# Mutational analysis of a minibinder against general stress protein 26

The target is general stress protein 26 (GSP26).

Target sequence: MNKTELEQNIVKALKNNPFCSFSTVENGKPKSRYMALFNDGMNIHLATNRRTHKVEELENNPNVSLLLGYEAGGSKEVVEIEGTCEVTKNENLREEVWNDELKAWFDGPNDPNYVILDITPVRIEYTGKDHEHQVWEQ

Starting minibinder: MKRIRIFLPEPQRDEDGRLVRPEALVDIRDGDRETVYRYPPEEADEVLRRLLELARKNGGEIIIISV

All structures and binding effects described here come from computation, not measurement.

## 1. E10->A + R13->I

Binder E10 lies in a loop and R13 in strand 2; neither has assignable contacts, since the starting design has no reliable pose. As a result of these mutations, predicted affinity decreases. The variant also lacks a reliable pose, so contacts cannot explain the decline, and the starting design remains the parent sequence.

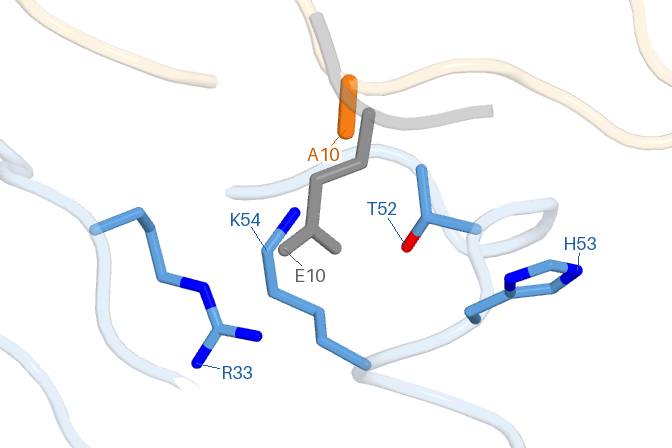
E10->A near target R33, T52, H53 and K54, with the old side chain gray, the new one orange and target residues blue. Only one of the repeated predictions is pictured each time, with dashes for its possible hydrogen bonds; the text goes by what most predictions agree on, which may be fewer bonds.

## 2. R5->Y + S66->D

Binder R5, in strand 1, and S66, beside the C-terminus, likewise have no defined partners. With both mutations in place, the target is predicted to be engaged far better, and the variant becomes the parent sequence.

A defined pose emerges. Y5 rests on target F19, while D66 lies against target R33, pairs its backbone with Y34 and forms a salt bridge with K54. An aromatic contact and an acid among basic residues could both help, although their contributions cannot be separated.

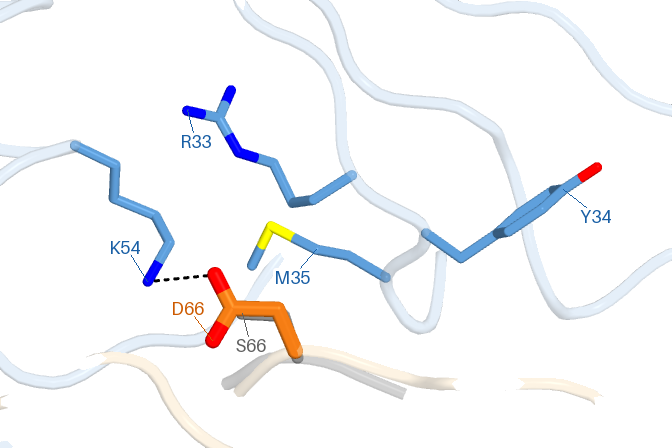
S66->D with target R33, Y34, M35 and K54.

## 3. R13->E + I65->Y

Binder R13 makes a backbone hydrogen bond with target R51, and I65, in strand 6, sits against target F19, Y34 and M35. On a first assessment, the pair seems to hurt predicted binding severely. No reliable pose remains. Tyrosine may be too bulky for this hydrophobic site, though the charge reversal could also contribute.

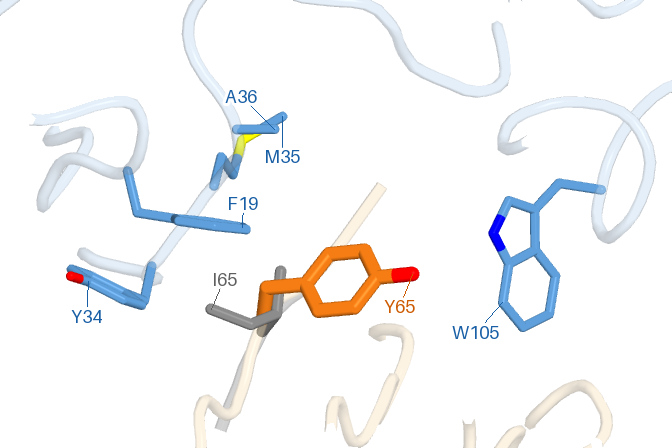
I65->Y with target F19, Y34, M35, A36 and W105.

## 4. P11->E + E15->K

Both binder loop residues graze target R51, and P11 also brushes T52. The variant is expected to bind less tightly than the parent sequence. E11 skims target T52 and H53, K15 finds no steady partner, and binder E10 stops packing against target K54. Removing proline may loosen the loop.

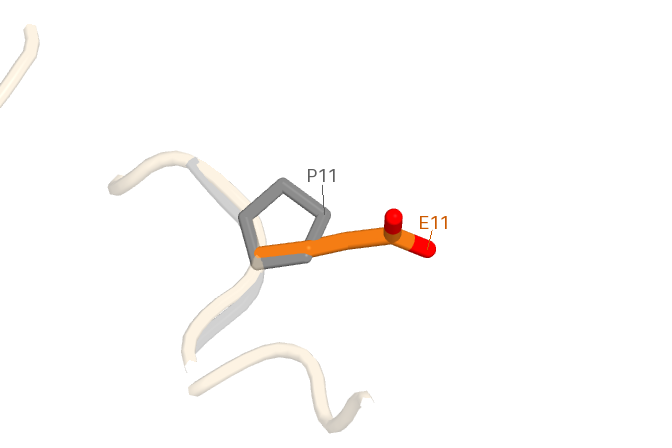
P11->E, with no target residue close enough to draw.

## 5. R13->Q + E61->D + D66->L

Binder R13 bonds to the target R51 backbone, E61 in strand 6 grazes A72, and D66 engages R33, Y34 and K54. For this variant, the modelled interface binds far worse. The pose becomes unreliable. Leucine cannot form the salt bridge to target K54, a plausible cause among three simultaneous changes.

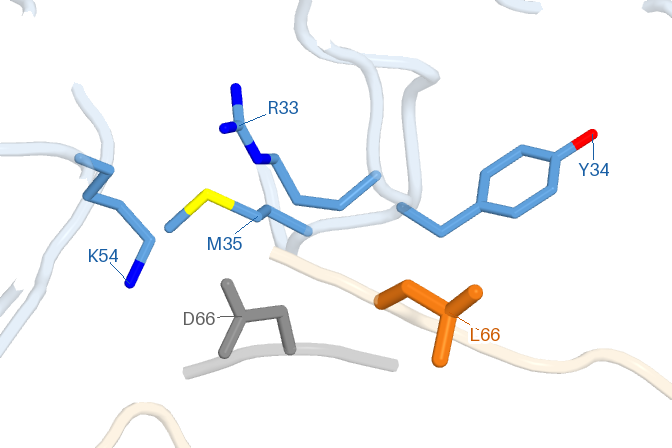
D66->L laid onto the parent pose, with target R33, Y34, M35 and K54.

## 6. F7->L + R13->K

Binder F7, in strand 1, touches target F19 and W105, while R13 pairs with the R51 backbone. These mutations lower the predicted affinity.

K13 keeps the backbone bond, but L7 reaches only target W105. Binder E23 gains a backbone hydrogen bond to W105, while binder D27 and E34 approach the like-charged target E101. Leucine may fill this aromatic site less well than a ring does.

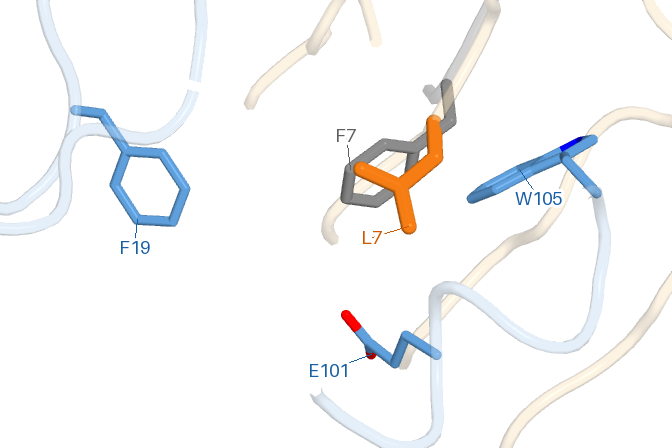
F7->L with target F19, E101 and W105.

## 7. R3->H + I65->M

Binder R3, in strand 1, hydrogen-bonds to the target A72 backbone, and I65 contacts F19, Y34 and M35. With these mutations in place, computed engagement is worse than for the parent sequence.

H3 merely brushes A72. M65 adds target A36, binder I63 gains Y34, and binder R29 forms a salt bridge with E101, but binder F7 loses F19. The longer, flexible methionine may disturb neighbouring packing despite the added contacts.

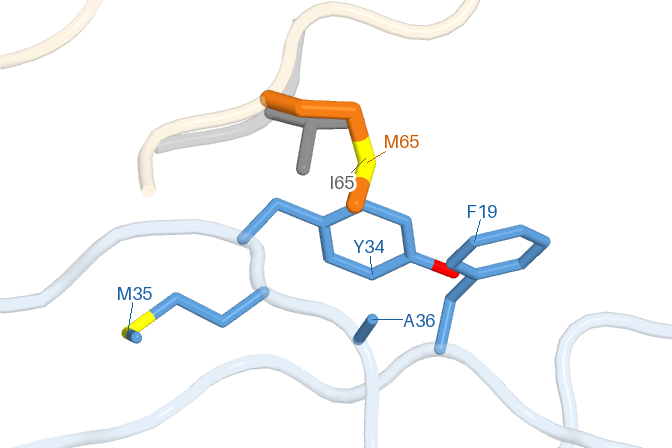
I65->M with target F19, Y34, M35 and A36.

## 8. V20->A + P40->A

Neither binder V20, in strand 3, nor the loop residue P40 touches the target steadily. The pair appears neutral for predicted binding and is not carried forward. Both alanines stay clear of the interface, which probably explains the tolerance. Binder E10 again stops packing on target K54, so that loss alone need not be costly.

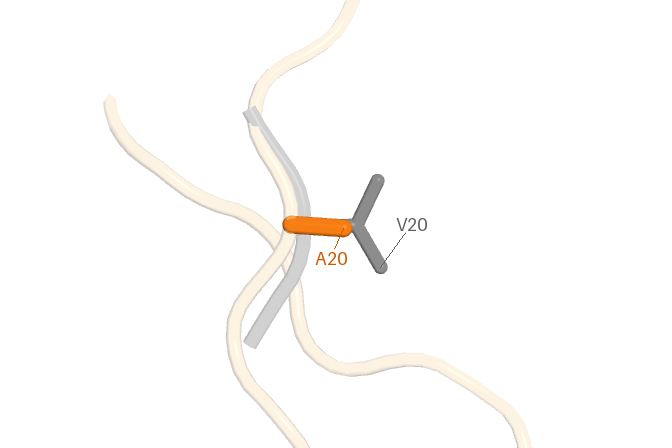
V20->A, with no target residue within drawing range.

## 9. I64->E + V67->L

Binder I64, in strand 6, grazes target Y34. The terminal V67 hydrogen-bonds through its backbone to target T48 and K54 and leans on W105. The variant should, by prediction, bind less tightly than the parent sequence.

L67 keeps these contacts and adds target F106, while E64 still grazes Y34. Binder R29 and E34 approach target E101, one attracted and one repelled. The contacts give no clear explanation, although glutamate favors strands less than isoleucine does.

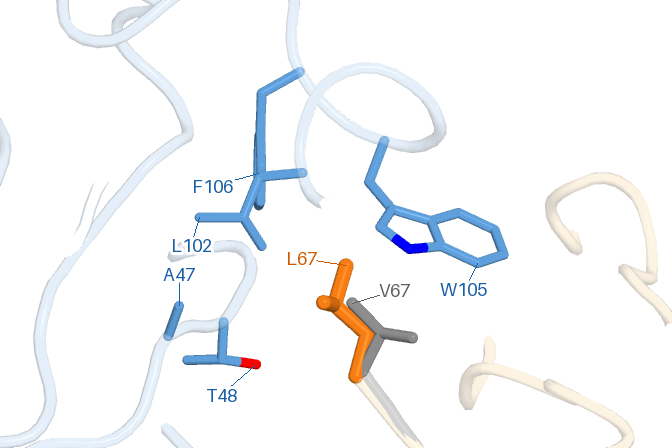
V67->L with target A47, T48, L102, W105 and F106.

## 10. P9->T + I64->A

The binder loop residue P9 rests on target W105, and I64 lightly touches Y34. For this variant, the interface is computed to bind much worse. No dependable pose survives. Proline rings stack well on tryptophan and isoleucine stabilizes strands, so either loss could matter.

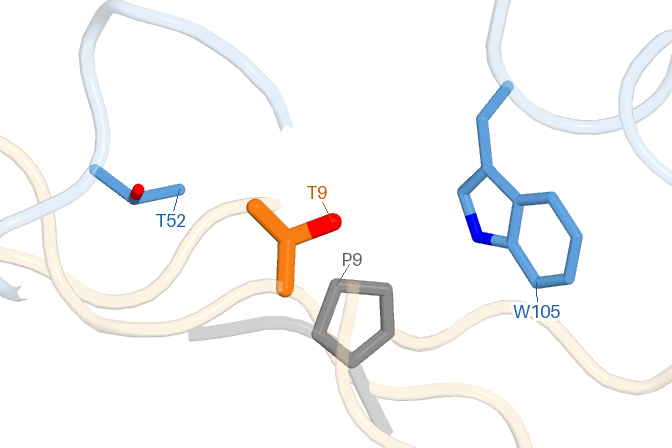
P9->T with target T52 and W105.

## 11. E10->P + V67->A

Binder E10 lies against target T52, H53 and K54, hydrogen-bonds to the backbone of the latter two and forms a salt bridge with K54. V67 engages target T48, K54 and W105. As a result of the mutations, predicted affinity falls sharply. The pose is no longer reliable. Proline lacks the carboxylate that suits this site, and alanine offers W105 less hydrophobic surface.

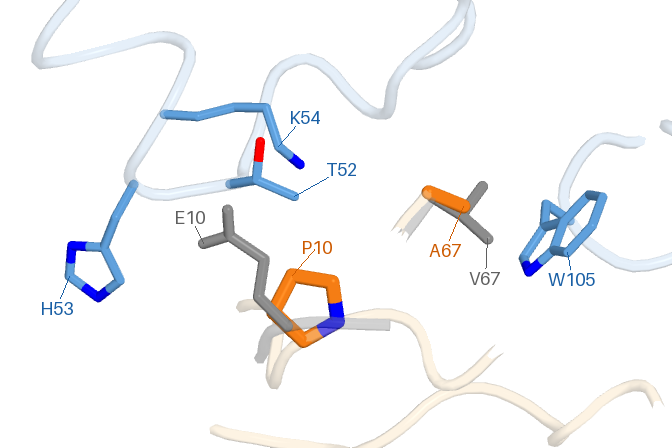
V67->A and E10->P with target T52, H53, K54 and W105.

## 12. E61->L + D66->Q

Binder E61 brushes target A72, and D66 contacts R33, Y34 and K54. With these mutations in place, modelled engagement is far poorer. The pose again becomes uncertain. Glutamine is polar but uncharged, so together with step 5 this suggests a need for charge at position 66, although both steps also alter E61.

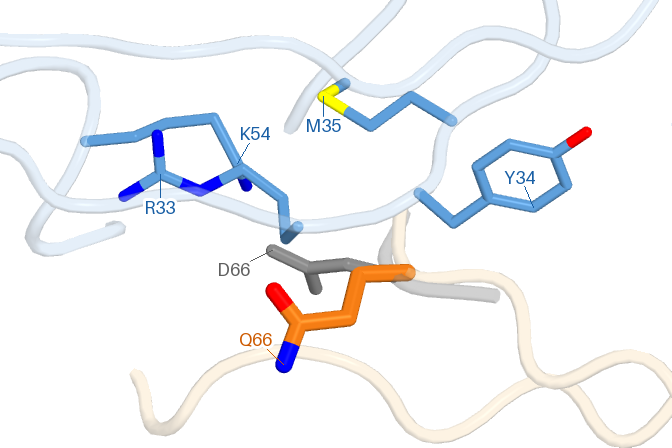
D66->Q with target R33, Y34, M35 and K54.

## 13. P11->S + D14->T + E15->I

Binder P11 grazes target R51 and T52, D14 in strand 2 makes a backbone hydrogen bond to R51, and E15 brushes the same arginine. The combination seems to damage predicted binding heavily. No reliable pose is found. Removing a proline and two acids may both relax this segment and weaken its attraction to a basic target loop.

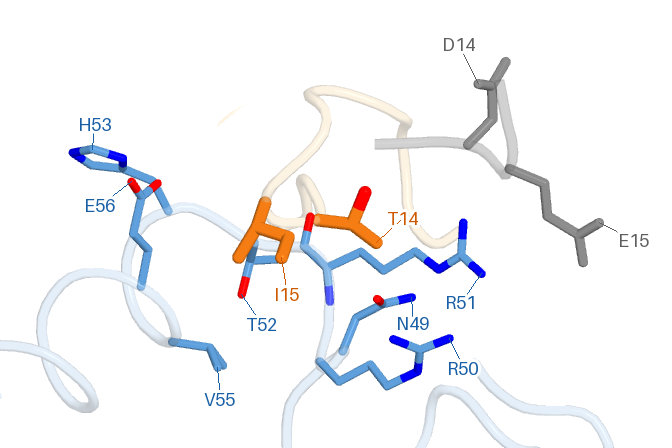
E15->I and D14->T laid onto the parent pose, with target N49, R50, R51, T52 and H53.

## 14. Y5->Q + F7->Y

Binder Y5 and F7 both touch target F19, and F7 also meets W105. The variant is expected to bind about as well as the parent sequence, which is retained.

Q5 still contacts F19, Y7 keeps only W105, and binder R29 gains a salt bridge with target E101. Position 5 apparently need not be aromatic, and losing F19 from position 7 cannot by itself explain step 6.

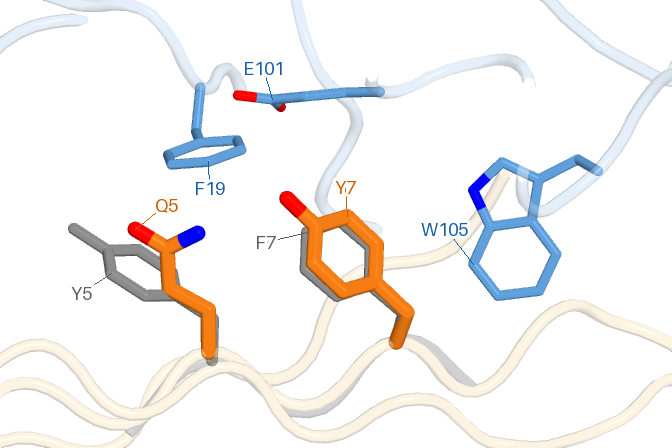
F7->Y and Y5->Q with target F19, E101 and W105.

## 15. F7->W + R38->V

Binder F7 contacts target F19 and W105, while R38, in strand 5, only skims A104. For this variant, the interface is predicted to bind better, and it becomes the parent sequence.

W7 spans target F19, A36 and W105, and V38 settles on A104. Binder E23 gains a backbone hydrogen bond to W105, and binder L25 packs against E101. Broader nonpolar packing may outweigh binder D27 nearing target E101 and binder E10 losing its packing on K54.

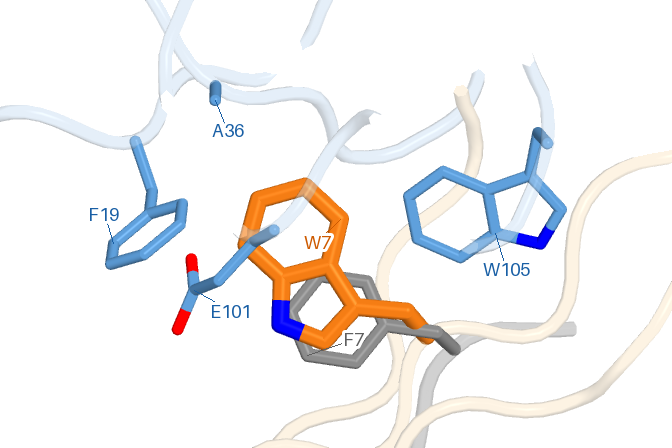
F7->W with target F19, A36, E101 and W105.

## 16. R13->Y + D14->Y + I65->Y

Binder R13 and D14 hydrogen-bond through their backbones to target R51, and I65 contacts F19, Y34 and M35. These mutations reduce predicted affinity greatly.

Y13 keeps its backbone bond and adds target H53, Y14 trades its bond for packing on R51, and Y65 retains the same partners. Binder R3 and Q12 lose hydrogen bonds to target A72 and N49, respectively. The bulky rings may displace the binder, consistent with step 3.

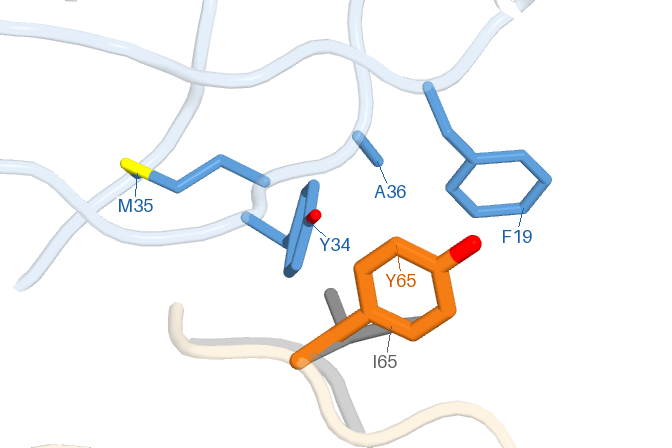
I65->Y with target F19, Y34, M35 and A36.

## 17. E10->L + I63->V

Binder E10 touches target T52 and H53, bonds to the H53 and K54 backbone and pairs with the K54 charge. I63, in strand 6, rests on target Y34. With these mutations in place, the target is predicted to be engaged far worse.

V63 keeps Y34, but L10 only grazes target R33, and binder R3 loses its bond to A72. The missing carboxylate is the likeliest cause, in agreement with step 11.

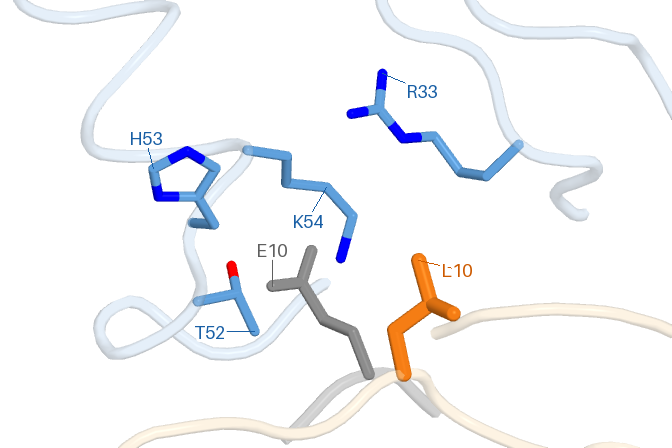
E10->L with target R33, T52, H53 and K54.

## 18. W7->F + Q12->V + I63->L

Binder W7 contacts target F19, A36 and W105, Q12 in strand 2 touches and hydrogen-bonds to N49, and I63 rests on Y34. The combination seems to help predicted binding, and the variant becomes the parent sequence.

F7 gives up A36, V12 packs against target N49 and R51 without the hydrogen bond, and L63 shifts to F19. Valine may stiffen the strand while leucine extends the hydrophobic cluster. Binder R3 loses its bond to target A72 here too, so that bond appears dispensable, as does tryptophan at position 7.

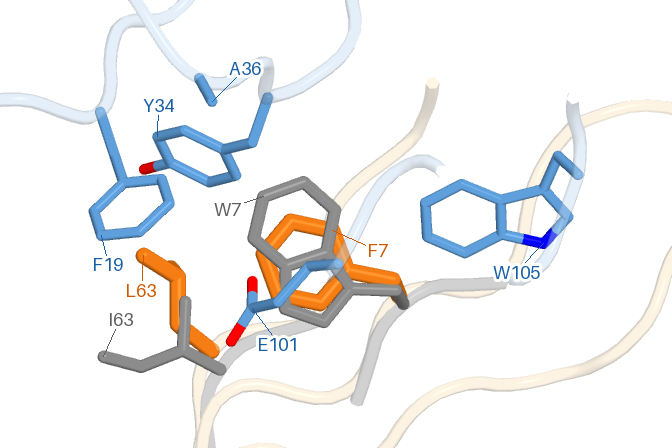
W7->F and I63->L with target F19, Y34, A36, E101 and W105.

## 19. P22->Q + E23->R + D27->K

In a binder loop, P22 grazes target W105 and E23 bonds to it through the backbone. D27, in strand 4, lies near the like-charged target E101. The variant is expected to bind about as well as the parent sequence and is not adopted.

Q22 brushes target N49, T52 and W105, R23 keeps the backbone bond, and binder R13 adds one to R51. K27 turns repulsion into a salt bridge with E101 for no net gain, perhaps because water screens these charges.

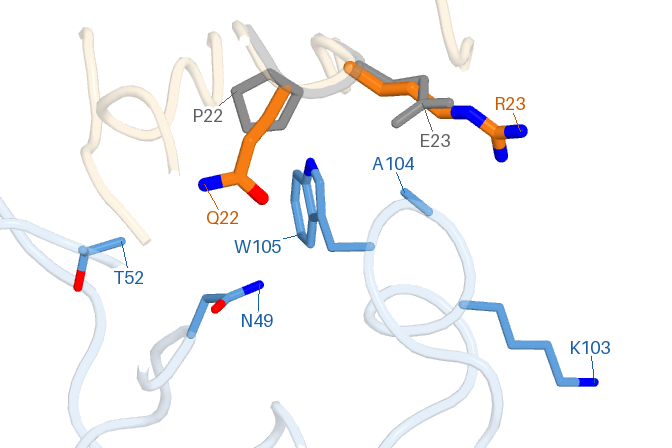
E23->R and P22->Q with target N49, T52, K103, A104 and W105.

## 20. The resulting design and what GSP26 favors

The best design comes from step 18 and carries R5->Y + Q12->V + R38->V + I63->L + S66->D. It has a confidently modelled interface and is predicted to bind far better than the starting design.

Final minibinder: MKRIYIFLPEPVRDEDGRLVRPEALVDIRDGDRETVYVYPPEEADEVLRRLLELARKNGGEILIIDV

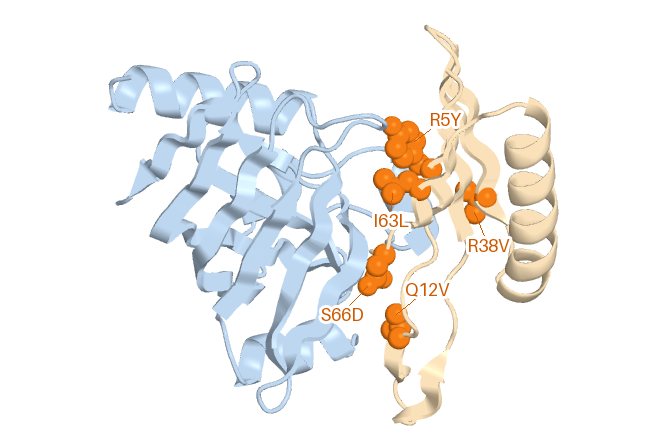
The whole final complex, with the target pale blue, the binder pale orange and side chains differing from the start shown as orange spheres.

Because mutations were made in groups, individual preferences remain inferences. The predictions favor acids at binder positions 10 and 66, both pairing with target K54, and backbone hydrogen bonds from binder positions 13, 14, 66 and 67 to target R51, Y34, T48 and K54.

They also favor well-fitted nonpolar groups around target F19 and W105: an aromatic ring at binder position 7, proline at 9, leucine at 63, isoleucine at 65 and valine at 67. Valines at 12 and 38 suit target N49/R51 and A104, respectively. Binder positions 20, 22, 23, 27 and 40 appear permissive, and position 5 accepts tyrosine or glutamine.

The changes to avoid, on these predictions, are neutralizing binder E10 or D66, placing tyrosine or methionine at 65, and replacing P9, P11, R13, D14, I64 or V67, each of which accompanies weaker modelled binding.